Interviewer: The target is a polyketide cyclase from Streptomyces, and the binder is a 63-residue minibinder.

Target sequence: MEYTLPVNDPVAEDRVQLSRDELWTGLVAKATDPRPYVPAITECTVLSENPQGLVREIARDGDRFRETVVFDIGHRVSFRREDEKAVWTIDNVIDEDPTGALTLTFSGAFEREFAPSRLAAMRASMAETAARTLAVIRESAAA

Starting binder: MEEVFSKFSKEFKERHLAFYESERKKAKKKIRAAGNSGRAKQLKRLLARLNGYISILRRLLAR

Backbone model:
């Protein structure tokens, strides 16, 4: 599943135009402390770092798990969970539409099949998180 | 962001520095092309933030 937002909507006159580096810096901040971006997450601890990313431990809605996070700098942050409870890959991608305008895409690939109503709720949550991520980034850029 | 960057490995800091330096070069190009005072002001704020990130990373790497 995936959800894509335009970053710089055609309201270009007085709105802060976000650049790739501002988006990237926000995605890095989100990867290291997601709490301002994802209300369901109550704790995040970075356990280790390496040249390609980090490993983090997350507390979310009574569930505690680790994610391996890989950075394609300026382009993608990929979150991998692989344990006995769940296997997933979630991506946050900075890309461009056919006109060259910046987009932000959140996507998820899950091993388990979900009922249609559950998938709809997951997509809505993903959409809300993407919008909130842009809002937080815009606030930081305006400050 | 200094706290975030400080936790990165040396190599990861170097890769981020290269990214921000590349983005700064693009921003400088846009400022030269922009004649609009409102647009130029936005681009100057962007450039200031980029310079800040570059300065932080250079300082951390010099340590």
């Amino acid at each position: 599943m995936e959800y894509t937002l335009p970053v710089n909507d055609p309201v270009a006159e007085d709105r802060v135009q976000l650049s790739r580096d501002e988006l990237w810096t926000g995605l890095v901040a989100k990867a290291t402390d997601p709490r301002p971006y994802v209300p369901a997450i109550t704790e995040c601890t970075v356990l280790s770092e390496n040249p390609q990313g980090l490993v983090r431990e997350i507390a979310r809605d009574g569930d505690r798990f680790r994610e391996t996070v890989v950075f394609d700098i300026g382009h993608r942050v990929s979150f991998r969970r692989e344990d006995e409870k769940a296997v997933w890959t979630i991506d946050n991608v900075i890309d461009e539409d056919p006109t060259g305008a910046l987009t932000l895409t959140f996507s998820g690939a899950f091993e388990r099949e979900f009922a249609p109503s559950r998938l709809a709720a997951m997509r809505a949550s993903m959409a809300e998180t993407a919008a909130r991520t842009l809002a937080v980034i815009r606030e930081s850029a305006a400050a | 962001m200094e706290e975030v960057f400080s936790k990165f490995s040396k190599e990861f800091k170097e890769r981020h520095l290269a990214f921000y330096e590349s983005e700064r070069k693009k921003a400088k190009k846009k400022i030269r092309a922009a004649g609009n005072s409102g647009r130029a002001k936005q681009l100057k704020r962007l450039l200031a933030r980029l310079n800040g990130y570059i300065s932080i990373l250079r300082r951390l790497l010099a340590r």

What does the site look like?

Designer: It spans a helical stretch of the target, including Asp21, Trp24 and Val28, and neighbouring strands and loops bearing Pro51, Phe71 and Ile73. All structures and binding changes here are computed, not measured. Each mutant is compared with the parent, the best design so far.

Interviewer: Does p.Phe19Tyr + p.Ala27Arg tend to improve or spoil binding?

Designer: It tends to improve predicted binding greatly, and this mutant becomes the parent. In the binder's second helix, Tyr19 keeps phenylalanine's contacts with target Asp21, Trp24, Ile73 and Gly74, though not Arg20. Arg27 forms a salt bridge to target Asp21, where alanine had no stable partner. The edits arrive together, so neither can take sole credit.

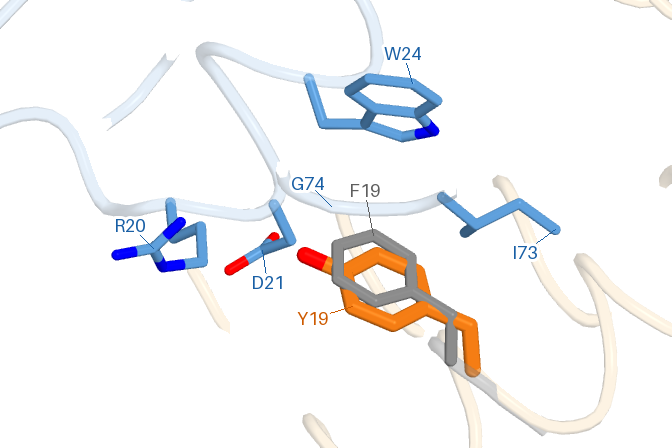
The p.Phe19Tyr edit, old side chain gray and new orange, with target Asp21, Trp24 and Ile73 in blue. Throughout, dashed lines are the polar contacts of just the one model drawn; the description keeps to bonds found in a majority of the models.

Interviewer: Is binding gained or reduced with p.Phe8Tyr?

Designer: Sharply reduced, in the prediction. Phe8, in a binder loop, rests against target Val28, Leu54 and Phe71, whereas the mutant cannot be placed reliably. This greasy patch may have no good place for the added hydroxyl.

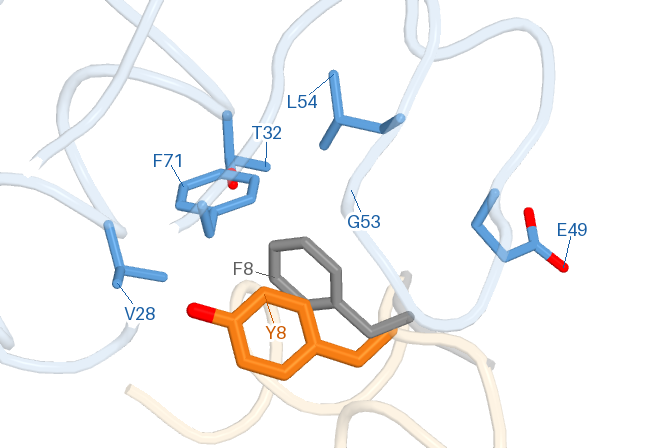
The p.Phe8Tyr edit overlaid on the parent's pose, near target Val28, Leu54 and Phe71.

Interviewer: What is the impact of p.Leu46Gln on binding strength?

Designer: Predicted strength increases, and the edit is carried forward. Leu46, in the binder's third helix, leans on target Glu22. Glutamine instead meets target Ser19 and hydrogen-bonds to the Gln17 backbone. An amide probably suits this polar edge better, although hydrogen bonds elsewhere also rearrange.

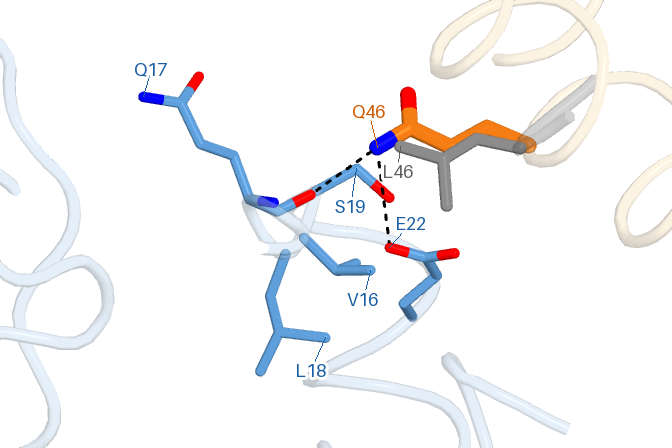
The p.Leu46Gln edit beside target Gln17, Ser19 and Glu22.

Interviewer: Does p.Arg27Lys improve binding, or is it a liability?

Designer: Neither; it's predicted to be neutral, so the parent stays. Lysine keeps the positive charge but only grazes target Ser19 and Asp21, suggesting that arginine's salt bridge is dispensable.

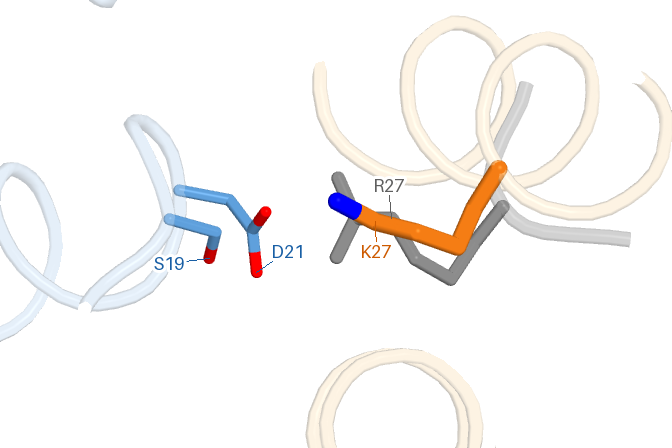
The p.Arg27Lys edit with target Ser19 and Asp21.

Interviewer: Tell me whether p.Gln42Arg tends to improve or spoil binding.

Designer: It seems to do neither in the model. Gln42, in the binder's third helix, lies against target Gln17, while arginine hardly engages it. That contact apparently contributes little.

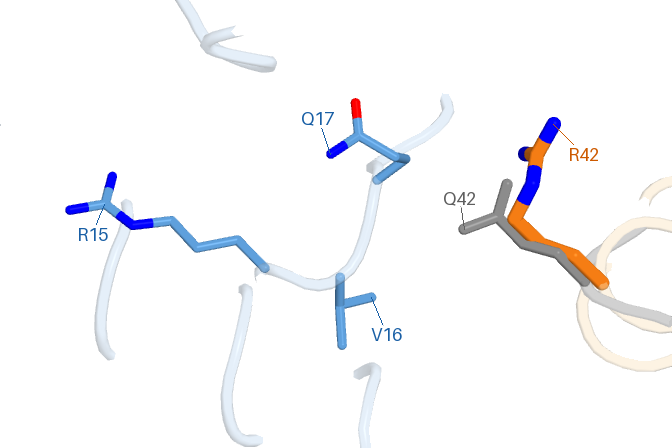
The p.Gln42Arg edit near target Arg15, Val16 and Gln17.

Interviewer: Is binding gained or reduced with p.Tyr19Met + p.Tyr20Glu?

Designer: Predicted binding is greatly reduced. In the parent, Tyr19 covers target Trp24 and Ile73, while Tyr20 touches target Asp21 and hydrogen-bonds to Thr25. The mutant has no dependable bound arrangement. Losing both rings and putting an acid near target Asp21 could each hurt, but their effects can't be separated.

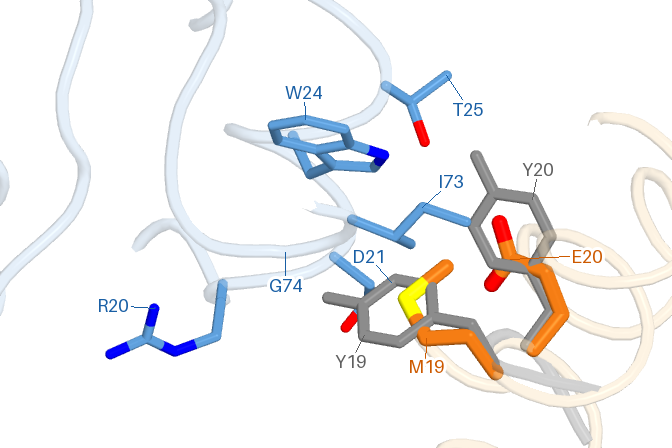
The p.Tyr19Met + p.Tyr20Glu edits overlaid on the parent's pose, with target Asp21, Trp24 and Thr25.

Interviewer: How does p.Phe12Asp + p.His16Asn affect binding strength?

Designer: Computed strength decreases steeply. On the parent's second helix, Phe12 contacts target Phe71, and His16 hydrogen-bonds to target Trp24 and touches Ile73. The mutant's placement is uncertain. A charge on a hydrophobic surface is plausibly costly, and asparagine may be too short to replace histidine; either or both could be responsible.

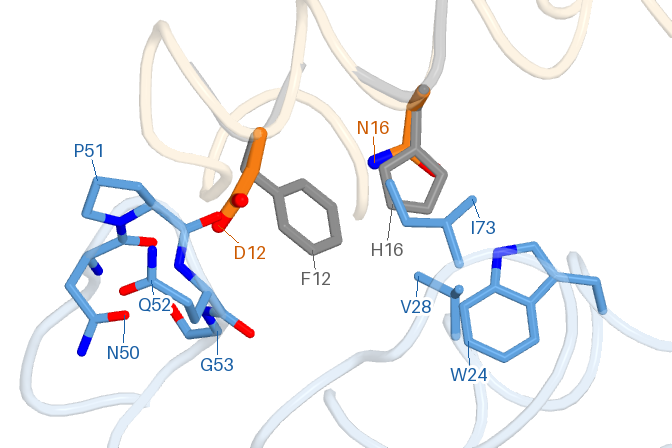
The p.Phe12Asp + p.His16Asn edits overlaid on the parent's pose, with target Trp24, Gly53 and Ile73.

Interviewer: Does p.Tyr19Asn improve binding, or is it a liability?

Designer: It's a major predicted liability. Of tyrosine's target partners, Asp21, Trp24, Ile73 and Gly74, asparagine retains only Ile73. Binder Phe8 also loses target Leu54 and Phe71, so the broad ring may help seat more distant parts of the interface.

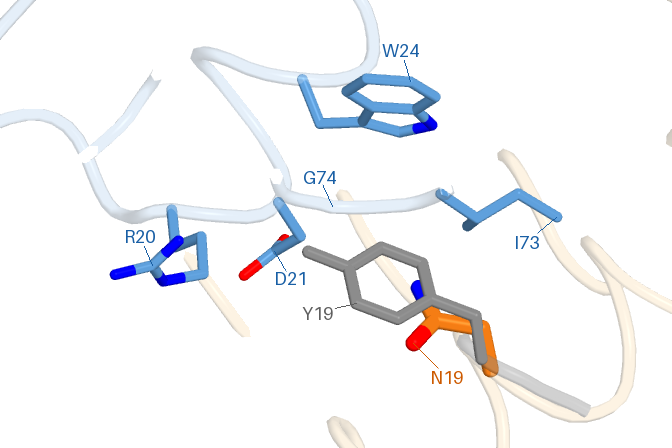
The p.Tyr19Asn edit among target Asp21, Trp24, Ile73 and Gly74.

Interviewer: Does p.Phe8Met tend to improve or spoil binding?

Designer: It tends to spoil modelled binding. In this parent, Phe8 nestles among target Val28, Thr32, Gly53, Leu54 and Phe71; methionine merely brushes Val28 and Glu49. Being hydrophobic seems insufficient, perhaps because a flexible, unbranched chain fills the space poorly.

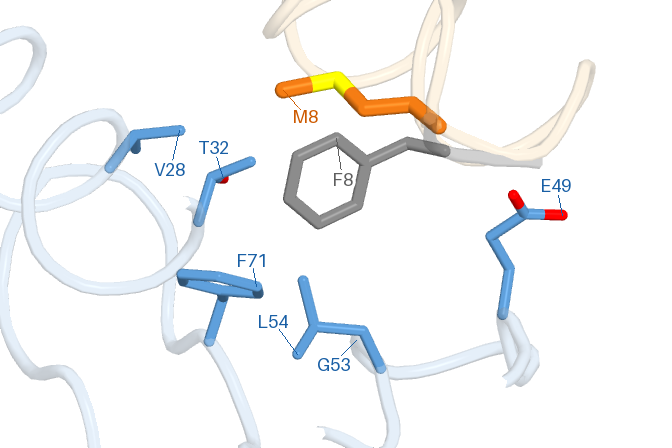
The p.Phe8Met edit with target Val28, Glu49 and Phe71.

Interviewer: Is binding gained or reduced with p.Arg39Ile?

Designer: Neither; the prediction is essentially unchanged. This position in the binder's third helix makes no lasting target contact with either side chain, which fits its indifference to losing a charge.

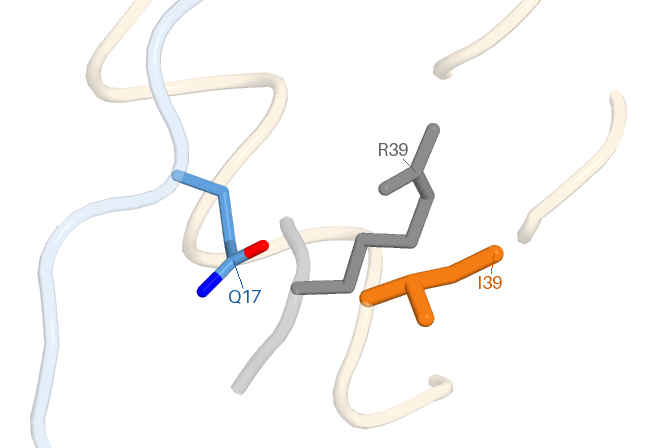
The p.Arg39Ile edit with target Gln17.

Interviewer: Identify the impact of p.Arg27Val on binding strength.

Designer: Expected strength is about the same. Valine gives up the salt bridge to target Asp21, while binder Gln46 switches its hydrogen bond from target Gln17 to Asp21, possibly compensating. Together with the lysine result, this hints that Tyr19 matters more than Arg27 in their paired gain.

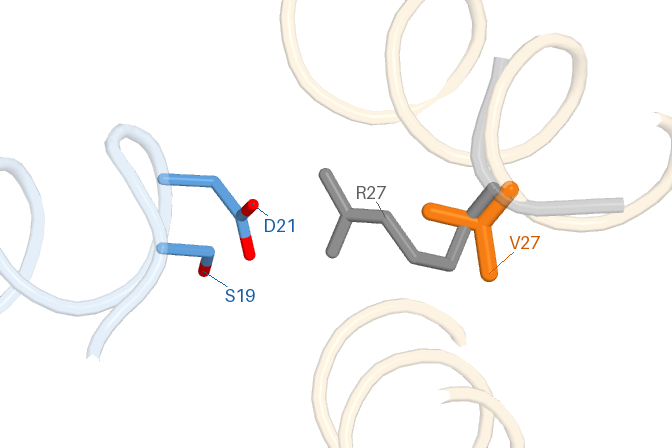
The p.Arg27Val edit near target Ser19 and Asp21.

Interviewer: Does p.Phe8Val + p.Gln42Phe improve binding, or is it a liability?

Designer: It's a severe liability in the model. Binder Val8 loses the ring's hydrophobic contacts and only skims target Glu49 and Leu54. Binder Phe42 keeps target Gln17 and adds Val16. I suspect valine is too short, but neither edit appears alone.

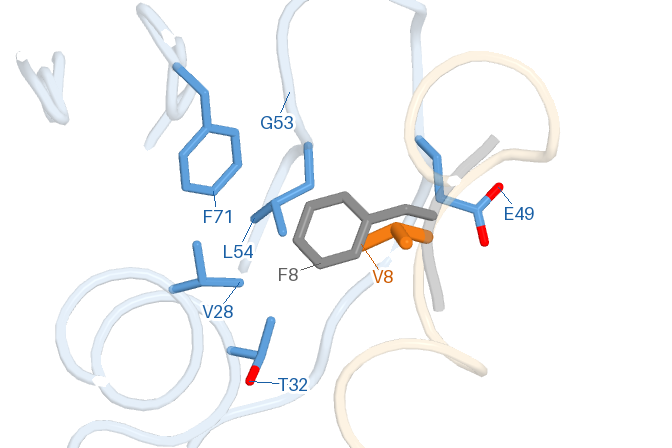
The p.Phe8Val edit with target Val28, Glu49 and Leu54.

Interviewer: Would p.Phe8Leu tend to improve or spoil binding?

Designer: It seems to do neither, as predicted binding holds level and the parent stays. Leucine keeps only target Phe71 from the ring's contacts, while binder Phe12 picks up target Gln52 and Gly53. Longer than valine and branched unlike methionine, leucine may fit well enough for its neighbours to compensate.

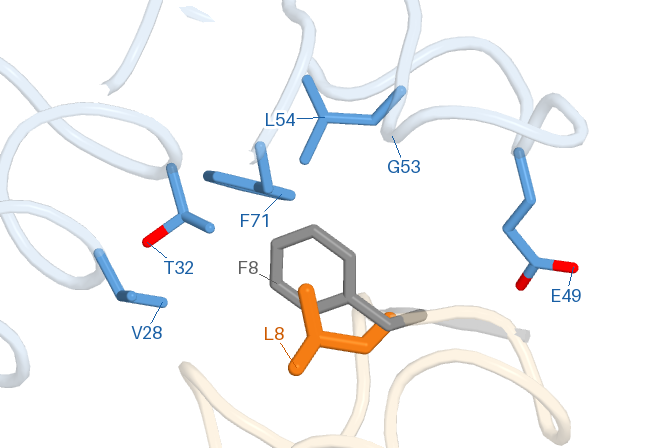
The p.Phe8Leu edit beside target Val28, Gly53 and Phe71.

Interviewer: Is binding gained or reduced with p.Phe12Leu?

Designer: Gained, according to the prediction, and this mutant becomes the parent. Leucine preserves the contact with target Phe71 and adds Gly53. Binder His16 now also presses against target Trp24, although binder Phe8 loses target Thr32 and Leu54. A smaller hydrophobic side chain may let the second helix settle more snugly.

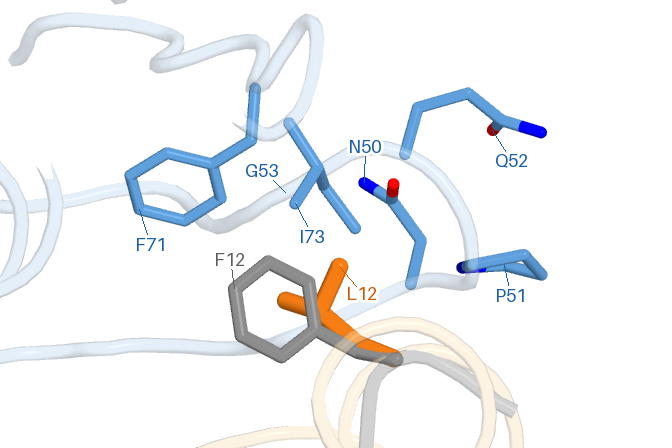
The p.Phe12Leu edit with target Gly53, Phe71 and Ile73.

Interviewer: What does p.Arg15Phe + p.Arg27Lys do to binding strength?

Designer: Predicted strength decreases drastically. Arg15, on the binder's second helix, hydrogen-bonds to the target's Pro51 backbone and lies against Ile73, while binder Arg27 pairs with target Asp21. The mutant yields no trustworthy complex. Since the lysine edit is neutral in an earlier parent, suspicion falls on phenylalanine.

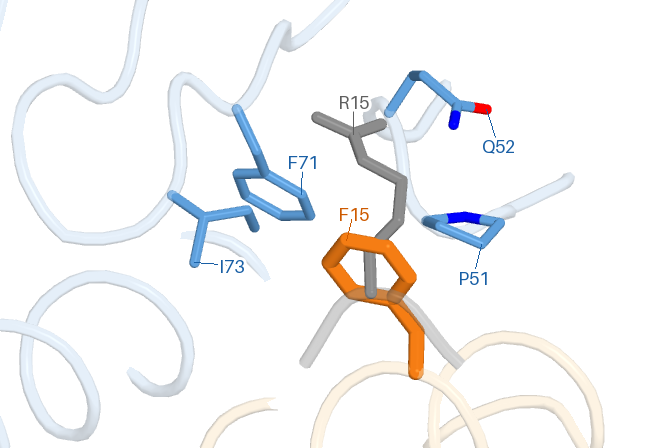
The p.Arg15Phe edit overlaid on the parent's pose, near target Pro51 and Ile73.

Interviewer: Does p.Arg15Phe + p.Arg45Met improve binding, or is it a liability?

Designer: It's a large computed liability. Phenylalanine retains target Ile73 but loses the hydrogen bond to Pro51. In the binder's third helix, methionine loses Arg45's hydrogen bonds to the backbone of target Ala142 and Ala143. Neither new side chain can donate such bonds. Phenylalanine is common to both setbacks, though methionine may contribute here.

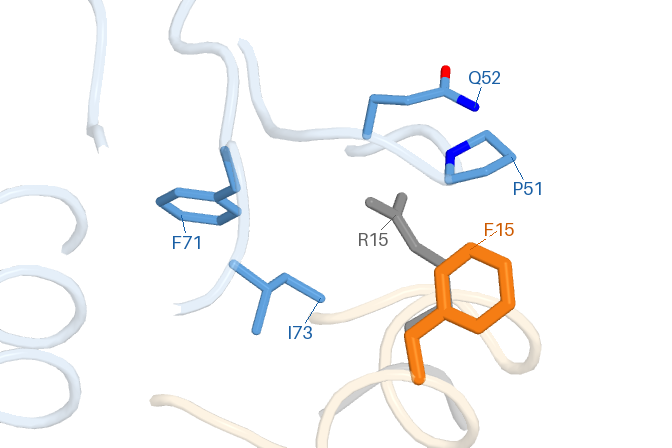
The p.Arg15Phe edit with target Pro51, Gln52 and Ile73.

Interviewer: Tell me whether p.Lys7Arg tends to improve or spoil binding.

Designer: It seems to do neither in the prediction. In the binder's first helix, arginine keeps lysine's contact with target Val46 and adds a hydrogen bond to its backbone. That bond may simply replace one with water, and the edit isn't kept.

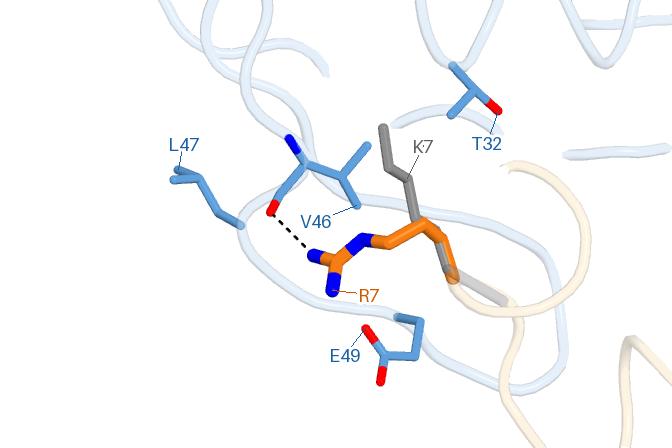
The p.Lys7Arg edit near target Val46, Leu47 and Glu49.

Interviewer: Is binding gained or reduced with p.Arg15Ala?

Designer: Neither; modelled binding is about unchanged. Alanine gives up the hydrogen bond to target Pro51 and scarcely reaches Ile73. Losing that bond therefore doesn't by itself explain the phenylalanine mutants; a rigid, bulky ring may be awkward here.

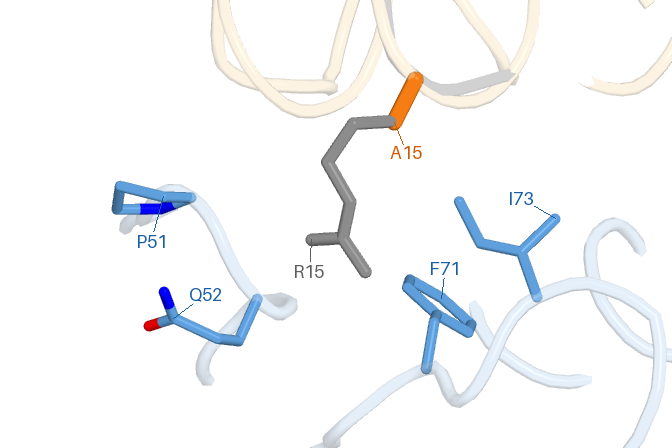
The p.Arg15Ala edit beside target Pro51 and Ile73.

Interviewer: Which design ranks best overall?

Designer: The one carrying p.Phe12Leu + p.Phe19Tyr + p.Ala27Arg + p.Leu46Gln. Its predicted binding is far better than the start's, and its interface is modelled with confidence.

Its sequence: MEEVFSKFSKELKERHLAYYESERKKRKKKIRAAGNSGRAKQLKRQLARLNGYISILRRLLAR

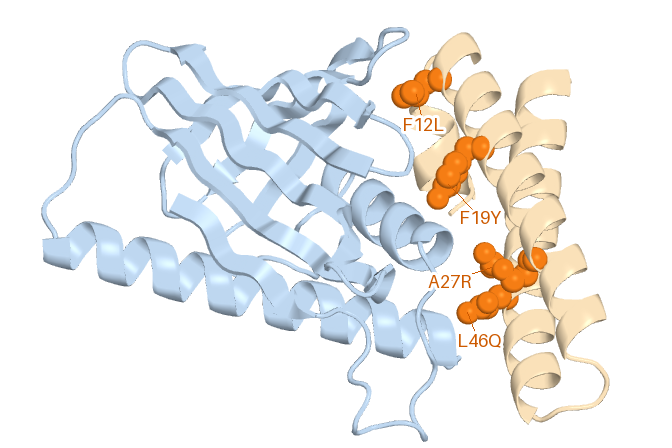
The whole complex, target pale blue and binder pale orange, with side chains that differ from the start as orange spheres.

Interviewer: What does this target want from a binder?

Designer: The predictions favor well-fitted hydrophobic side chains around target Phe71: phenylalanine or leucine at binder position 8, and leucine over phenylalanine at 12. They favor tyrosine at binder position 19, spread across target Trp24 and Ile73, and glutamine at 46 for the polar edge near target Gln17. Binder His16, Tyr20 and Arg45 supply hydrogen bonds that seem worth preserving, though the evidence comes only from paired edits.

Binder positions 7, 27, 39 and 42 tolerate the single edits discussed, and 15 accepts alanine, so a visible salt bridge or hydrogen bond need not carry much weight. The predictions argue against tyrosine or methionine at 8 and asparagine at 19. Less certainly, because the edits come in pairs, they disfavor valine at 8, phenylalanine at 15, methionine at 19, and acids at 12 or 20.